# Side-chain substitutions in a minibinder against a DUF3768 protein

The target was a DUF3768 domain-containing protein from Stappiaceae, possibly one domain of it: MPDDDDYKMTPEALALLIGLKPSRERPRQYIVENVPDEERPEAIAQINDIFRNTLIGGRAFITQGIQALPEEDQAKIVDAVRTFRDFRKGDDPHGERDFGWFMFGTEKIYWKIDYYEDDQMEAGAEDPLVPKTYRVLTIMTGEEY

The starting design was a 66-residue minibinder: SKEELKAEVKRLSERFKELAKELNKYLEEYFETGSEEAYEKMFEIAEEMKEVLAKLMEAREKYIAQ

Folding the sequences together gives this model.
């Protein structure tokens, strides 16, 4: 078995998956500069969908409230987040698919994606399309939201 | 079947990871050298990854629905 279970795909690779091409002159800047403003929300959303399904491009955390549940329930909750599709206008007004919630039994489960400049998670990223943007998925209970 | 779907999710996830490693290799080659061959290869791999990802997402949804 390979030792490479912690694989991470770079933000540039994720950008290619949604059809953005690196600039031949300024490849890392190409993605931000070449996405028309009206296409930016859907581009961000597609990266977020890939990240949420694969965890590639960042990291996921589950909160203490989720960790208190049986491990089988934790796995089901994670799977429900990975396949989440119930984006409502009130919860996703910009169409970036970076937040959602659902019921698991009597528990209200929230998830969100936050953007950081790097994996130290010290500074928030201003633009989720910047290729080096580090994504963090957090899954939490309603009381922890 | 549920077991067949779980195995399919695992297979597709592993294939996606393999392709992602390959893509990263050609991306870095292109960034370091400007190789035209690496540039072309990046898009070929990315296209296969899109197909695999679509299948993976579908398989995962079917597995959860059971």

The site combined a hydrophobic patch around the target's Met9, Ala13, Leu16 and Leu17, a stretch from Asn53 to Ile56, and a more polar area bearing Asp79, Arg82, Thr83 and Arg85. Two binder helices covered it. Helix 1 presented Phe16, Leu23, Leu27 and Phe31, while helix 2 ran from Glu36, beside the target's Arg24, to Ile64, beside the target's Asp79.

All structures and binding effects here were predicted by computation, not measured in a laboratory. Each candidate was compared with the parent sequence, meaning the best design up to that point.

## 1. Leu27His/Met42Tyr

Leu27His/Met42Tyr was predicted to make the binder looser than the parent sequence. Leu27 in helix 1 had rested against the target's Glu12 and Ala13, and Met42 in helix 2 against its Leu16 and Pro22. The candidate could not be placed reliably on the target, so its contacts were unknown and neither substitution could be singled out. Both were discarded.

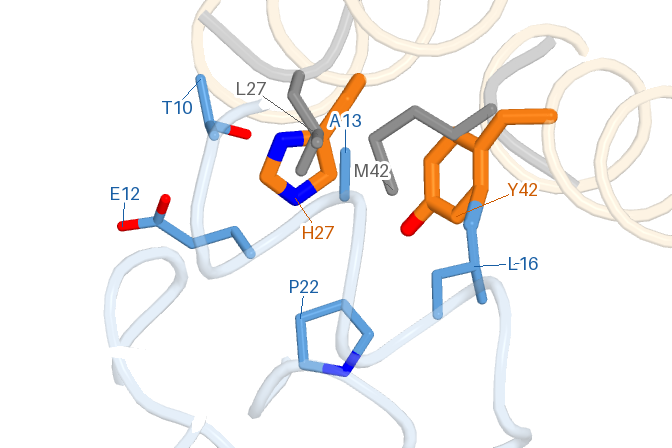
Leu27His/Met42Tyr near the target's Glu12, Ala13, Leu16 and Pro22, with old side chains in gray, new ones in orange and target residues in blue. Dashes in these pictures mark polar contacts in a single prediction; a bond that most other predictions lack is treated as absent in the text.

## 2. Phe16Tyr/Glu36Arg

With Phe16Tyr/Glu36Arg, recognition of the target was expected to continue essentially unaltered. Phe16 had touched the target's Met9, Thr54 and Ile56, whereas tyrosine kept only Thr54. Arginine at 36 gave up the salt bridge to the target's Arg24. New backbone hydrogen bonds linking the binder's Tyr30 and Phe31 to that arginine may have compensated. The parent stayed.

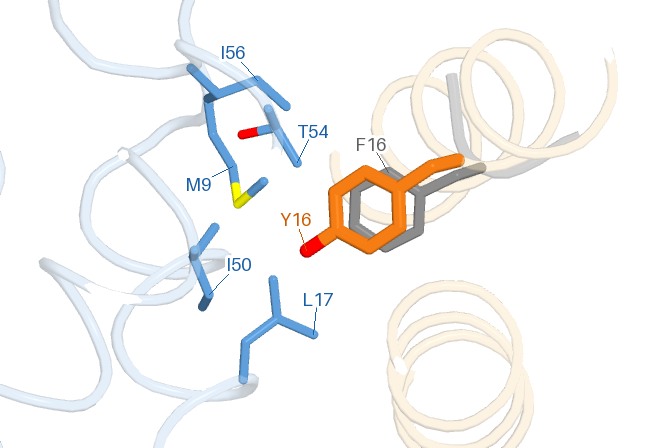
Phe16Tyr with the target's Met9, Thr54 and Ile56.

## 3. Tyr63Leu

Tyr63Leu gave a predicted affinity that roughly matched the parent's. Tyr63, near the end of helix 2, had only grazed the target's Asp79, and leucine found no lasting partner. There was apparently little to lose here, and the substitution was not kept.

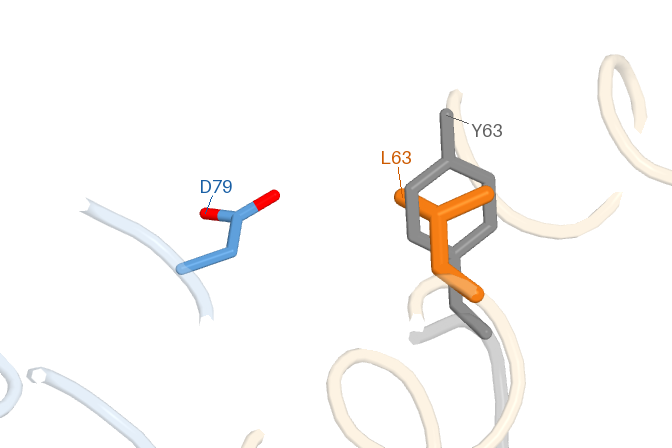
Tyr63Leu beside the target's Asp79.

## 4. Arg60Ile

Arg60Ile seemed, in the model, strongly favorable to binding. Arg60 in helix 2 had hydrogen-bonded to the backbone of the target's Asn53 and lain against Arg82 and Thr83, bringing two positive charges together. Isoleucine settled against the target's Asp79 and Thr83 instead. Relief of that repulsion probably outweighed the lost hydrogen bond, and this candidate became the parent sequence.

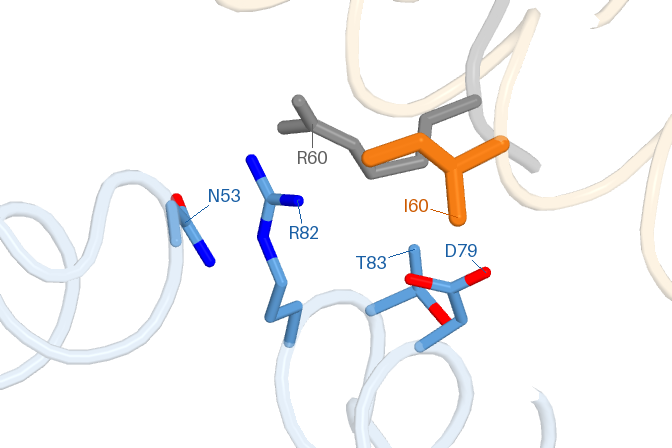
Arg60Ile among the target's Asn53, Asp79, Arg82 and Thr83.

## 5. Ala20Ile

When Ala20Ile was tested, its computed binding came out far ahead of the parent's. The methyl group of Ala20 in helix 1 had scarcely reached the target's Tyr7. Isoleucine met both Tyr7 and Met9, and the binder's Lys21 gained contact with the target's Asp6. The larger hydrophobic side chain likely filled space that alanine had left open. It was carried forward alongside Ile60.

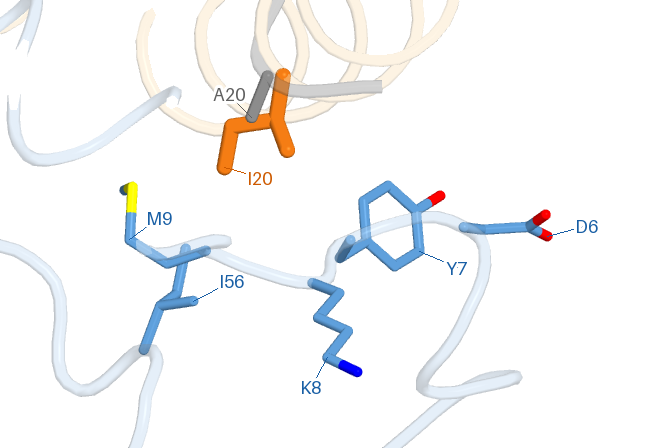
Ala20Ile facing the target's Tyr7, Met9 and Ile56.

## 6. Lys17Phe/Asn24Asp

Relative to the parent sequence, Lys17Phe/Asn24Asp was predicted to bind worse. In helix 1, position 17 traded the target's Tyr7 for Met1, Pro2 and Ile56. Position 24 exchanged a hydrogen bond to the target's Lys8 backbone for bonds to Tyr7 and Thr10. Meanwhile, the binder's Phe16 and Lys21 lost contacts. The new interactions may not have repaid that disturbance, though the substitutions were never separated. Both were dropped.

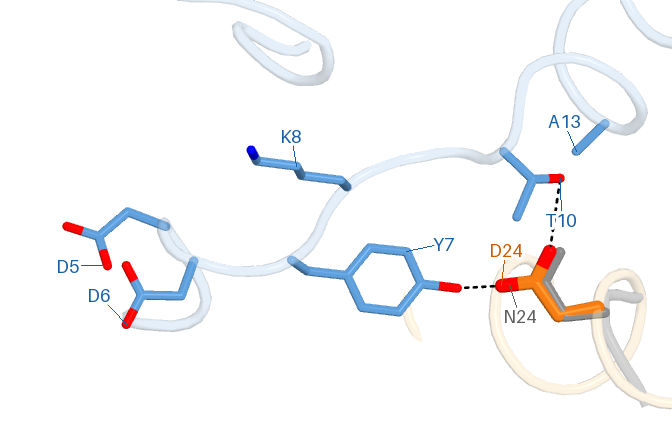
Asn24Asp near the target's Tyr7, Lys8 and Thr10.

## 7. Tyr30Glu/Lys50Trp

Tyr30Glu/Lys50Trp made the modelled binder much looser. Tyr30 in helix 1 had leaned on the target's Arg24 and shared a backbone hydrogen bond with it, while glutamate merely brushed Pro27. Tryptophan at 50, in helix 2, touched the target's Leu17 as lysine had. The binder's Phe16 and Phe31 also shed contacts, suggesting a poorer fit along helix 1. Either substitution could have been responsible, and neither was retained.

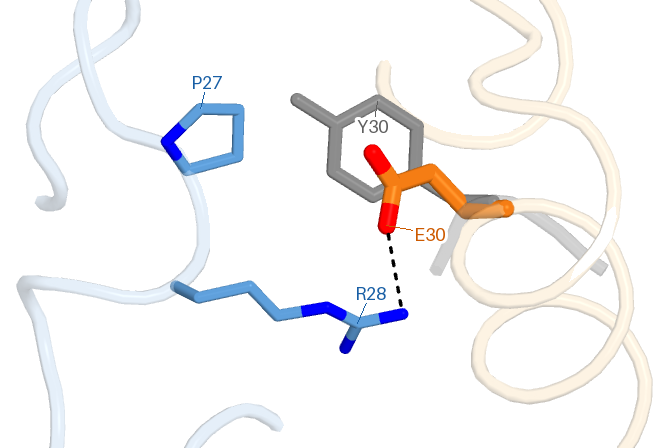
Tyr30Glu near the target's Pro27 and Arg28, with the old binder laid onto the new pose.

## 8. Ile64Asn

With Ile64Asn, predicted recognition remained about the same. Ile64, at the end of helix 2, had contacted the target's Lys76, Asp79 and Ala80. Asparagine kept only Asp79 but hydrogen-bonded to it. At this edge of the site, a polar bond seemed a fair exchange for broader packing. Isoleucine stayed in the parent.

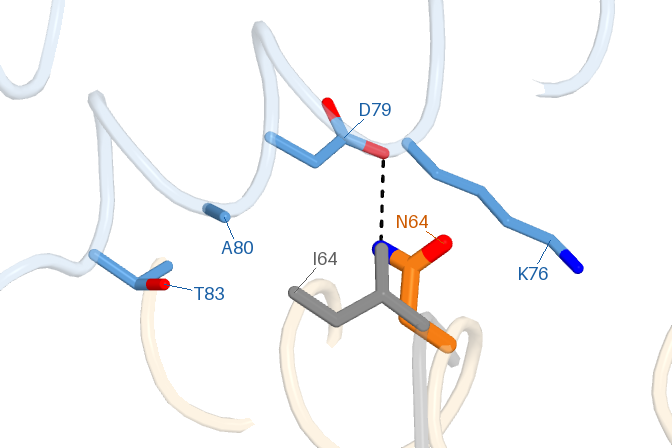
Ile64Asn with the target's Lys76, Asp79 and Ala80.

## 9. Lys50Trp/Met57Ala

For Lys50Trp/Met57Ala, computed affinity fell far below the parent's. Tryptophan extended lysine's contact with the target's Leu17 to Gln46 and Ile50, and hydrogen-bonded to the Leu17 backbone. Further along helix 2, alanine hardly reached the target's Asn53 and Thr83, which Met57 had covered. A gap at 57 was a plausible cost, but Trp50 had now appeared in two much weaker predictions and was also suspect. The pair was rejected.

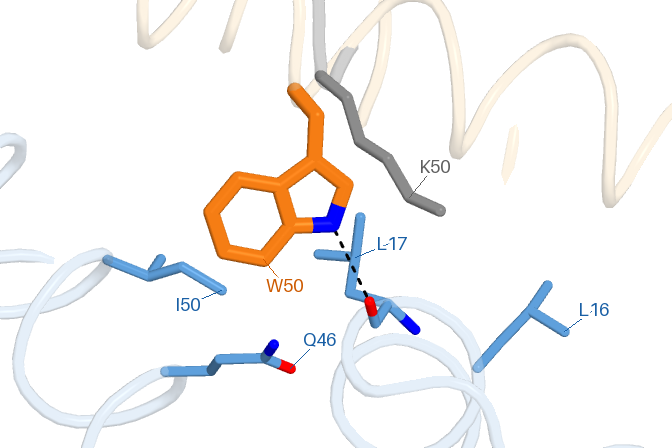
Lys50Trp with the target's Leu17, Gln46 and Ile50.

## 10. Lys21Met

Lys21Met appeared inconsequential for predicted binding. Methionine preserved this helix 1 position's contacts with the target's Asp6 and Tyr7 and added Pro2. Both side chains are long and flexible, which may have mattered more here than charge. The parent was unchanged.

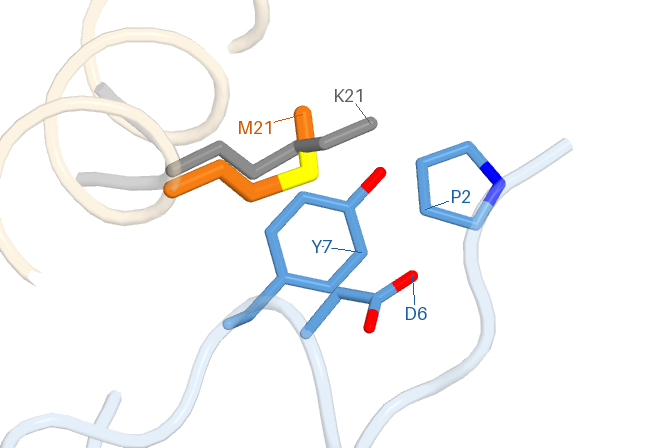
Lys21Met beside the target's Pro2, Asp6 and Tyr7.

## 11. Ile60Arg

Ile60Arg came out far behind the parent in predicted binding. Where isoleucine had lain against the target's Asp79 and Thr83, the restored arginine formed a salt bridge with Asp79 but again sat close to Arg82. This reversal supported the reading of candidate 4: a salt bridge did not appear to make up for a like charge next door. Ile60 was retained.

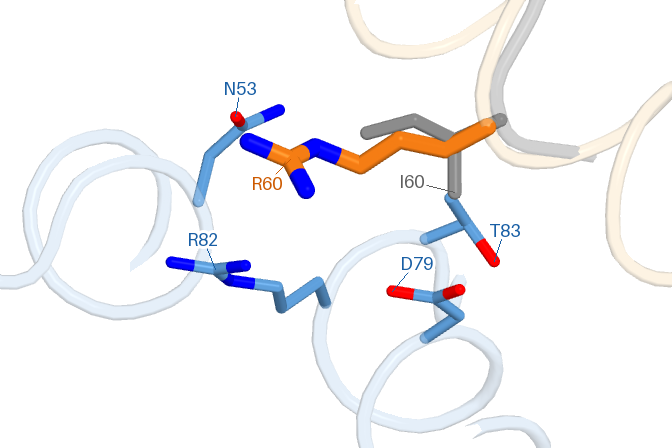
Ile60Arg among the target's Asp79, Arg82 and Thr83.

## 12. Met49Val

Relative to the parent sequence, Met49Val was expected to bind about the same. The shorter valine still reached the target's Leu17 from helix 2. The binder's Phe16 and Leu23 lost some contacts, while its Lys21 gained a salt bridge with the target's Asp6. These changes may have balanced out, and Met49 stayed.

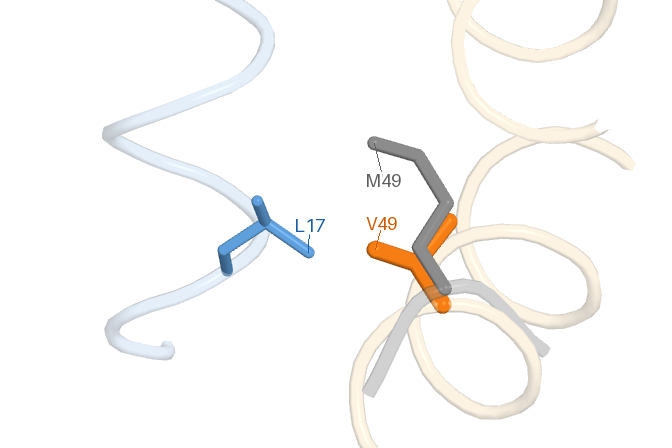
Met49Val against the target's Leu17.

## 13. Lys50Glu

Lys50Glu was predicted to make the binder far looser. Lys50 had rested on the target's Leu17, which glutamate only skimmed. The whole binder shifted, and its Phe16, Leu27 and Phe31 lost contacts as helix 2 gained others. Lysine's longer hydrocarbon stem may have suited the leucine better than a carboxylate did. Yet tryptophan had touched Leu17 too, so that contact alone did not explain the results at this position. Lysine was kept.

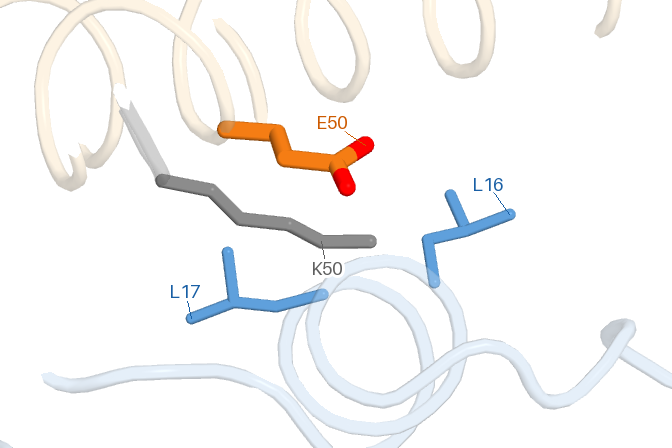
Lys50Glu near the target's Leu16 and Leu17.

## 14. Phe31Glu/Glu61Arg

With Phe31Glu/Glu61Arg, modelled recognition deteriorated sharply. Phe31 in helix 1 had spanned the target's Glu12, Pro22, Arg24 and Pro27, all of which glutamate abandoned for a salt bridge with Arg28. In helix 2, Glu61 had touched the target's Thr83 and paired with Arg85, whereas arginine held no stable contact. The binder moved on the target, so both ends of the interface had been disturbed. The candidate was set aside.

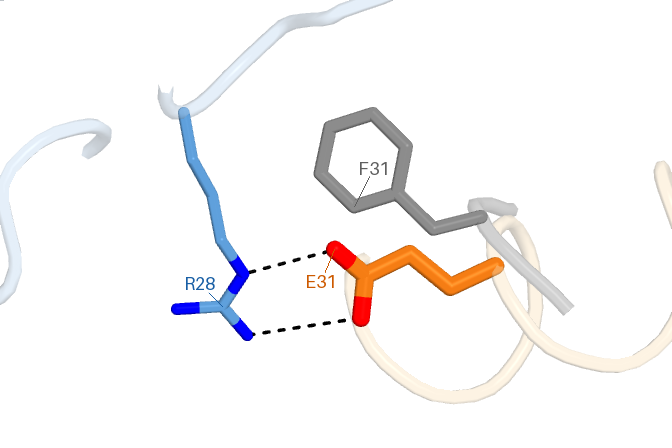
Phe31Glu beside the target's Arg28, with the old binder laid onto the new pose.

## 15. Val9Ile/Ile20Leu

Val9Ile/Ile20Leu increased the predicted affinity over the parent's. Position 9 in helix 1 had no consistent contact with the target before or after. Leucine at 20 kept the target's Tyr7 and Met9 and added Lys8 and Ile56, while the binder's Asn24 gained a hydrogen bond to the target's Thr10. Leucine branches farther from the backbone than isoleucine and may have fitted better, although an indirect effect of Ile9 could not be excluded. Both entered the parent sequence.

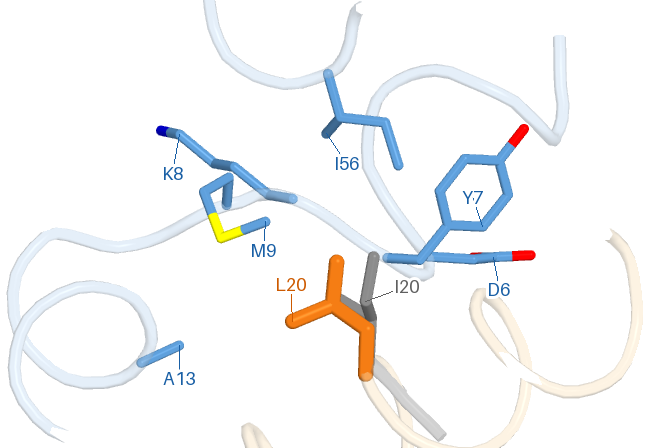
Ile20Leu among the target's Tyr7, Lys8, Met9 and Ile56.

## 16. Glu61Arg

Placed alone in the new parent, Glu61Arg seemed to have little effect on computed binding. The salt bridge to the target's Arg85 gave way to a like-charge approach, but arginine lay against Thr83 and Arg85 and hydrogen-bonded to the Thr83 backbone, perhaps offsetting the cost. This pointed to Phe31Glu as the likelier problem in candidate 14, though the parents differed. Glu61 remained.

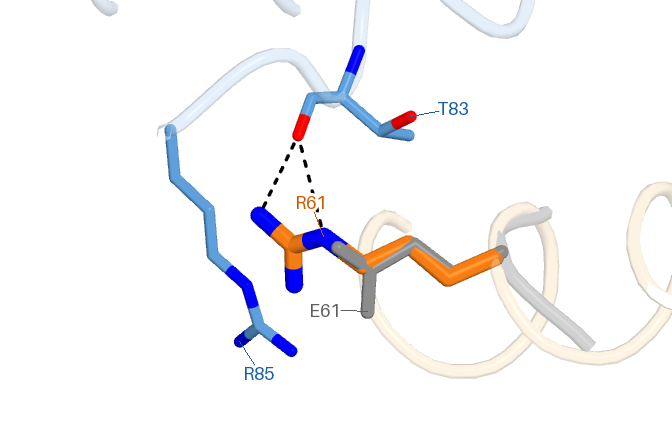
Glu61Arg with the target's Thr83 and Arg85.

## 17. Leu23Ile/Ala46Met

When tested, Leu23Ile/Ala46Met came out level with the parent in predicted binding. Position 23 in helix 1 switched from the target's Ala13 to Leu16. Methionine at 46, in helix 2, engaged the target's Leu16 and Leu17, which alanine had hardly met, while the binder's Glu36 lost its salt bridge to the target's Arg24. Filling space brought no net gain in this pairing, and neither substitution was adopted.

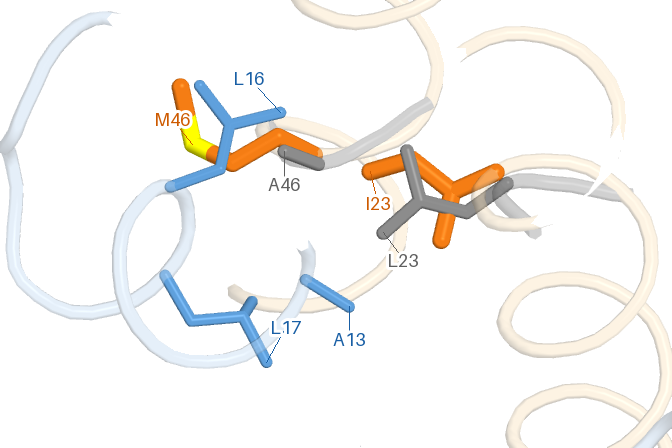
Leu23Ile/Ala46Met over the target's Ala13, Leu16 and Leu17.

## 18. Leu27Gln

Relative to the parent sequence, Leu27Gln was predicted to bind similarly. Leu27 had covered the target's Glu12, Ala13 and Leu16. Glutamine let go of Ala13 but hydrogen-bonded to the target's Glu12 backbone and to the target's Tyr30. Its amide thus found partners, which may explain why a polar residue was tolerated. The parent kept leucine.

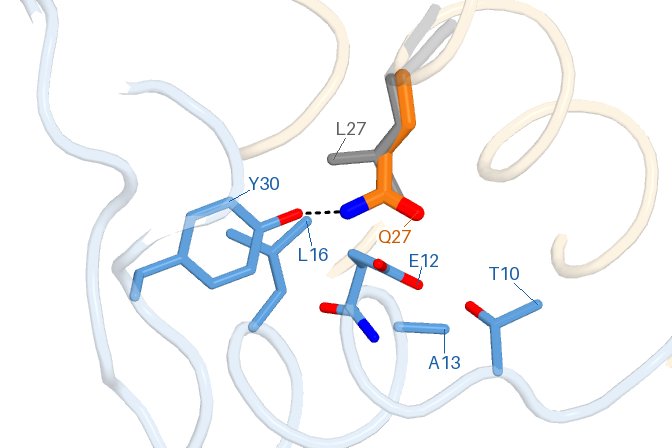
Leu27Gln with the target's Glu12, Ala13, Leu16 and Tyr30.

## 19. Leu27Ala

Leu27Ala left the modelled binder neither appreciably tighter nor looser. Alanine retained only the target's Glu12, losing Ala13 and Leu16, so leucine's packing apparently contributed little. Candidate 1 had therefore probably suffered from the histidine ring, from Met42Tyr or from their combination, more than from the removal of leucine. The substitution was not carried forward.

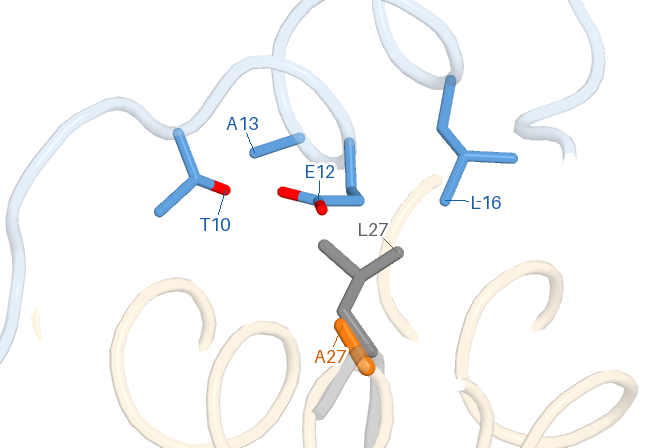
Leu27Ala near the target's Glu12, Ala13 and Leu16.

## The resulting design and the target's preferences

The best design was candidate 15: SKEELKAEIKRLSERFKELLKELNKYLEEYFETGSEEAYEKMFEIAEEMKEVLAKLMEAIEKYIAQ

It differed from the start by Val9Ile, Ala20Leu and Arg60Ile. It was predicted to bind far better, with a confidently modelled interface.

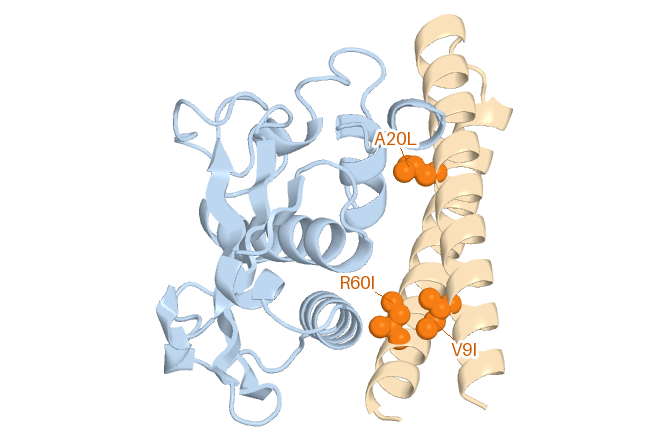
The whole final complex, with the target in pale blue, the binder in pale orange and the side chains that differ from the start as orange spheres.

The predictions most clearly favored two features of the binder. Position 20 wanted a sizeable aliphatic side chain against the target's Tyr7 and Met9, with leucine, tested alongside Ile9, also reaching Ile56. Position 60 favored uncharged isoleucine over arginine against the target's Asp79 and Thr83, beside Arg82.

They also favored keeping the binder's Lys50 on the target's Leu17. On evidence from paired substitutions only, they supported aromatic Tyr30 and Phe31 by the target's Arg24 to Pro27 loop, long Met57 over its Asn53 and Thr83, and leaving the binder's Lys17, Asn24 and Met42 alone. Binder positions 21, 27, 49, 61, 63 and 64 each tolerated at least one single substitution without gain.

The choices the predictions most firmly disfavored were alanine at 20, arginine at 60 and glutamate at 50, with tryptophan at 50 and glutamate at 30 or 31 also suspect. Overall, they favored close, nonpolar fit at the sensitive positions over a new salt bridge gained at its expense.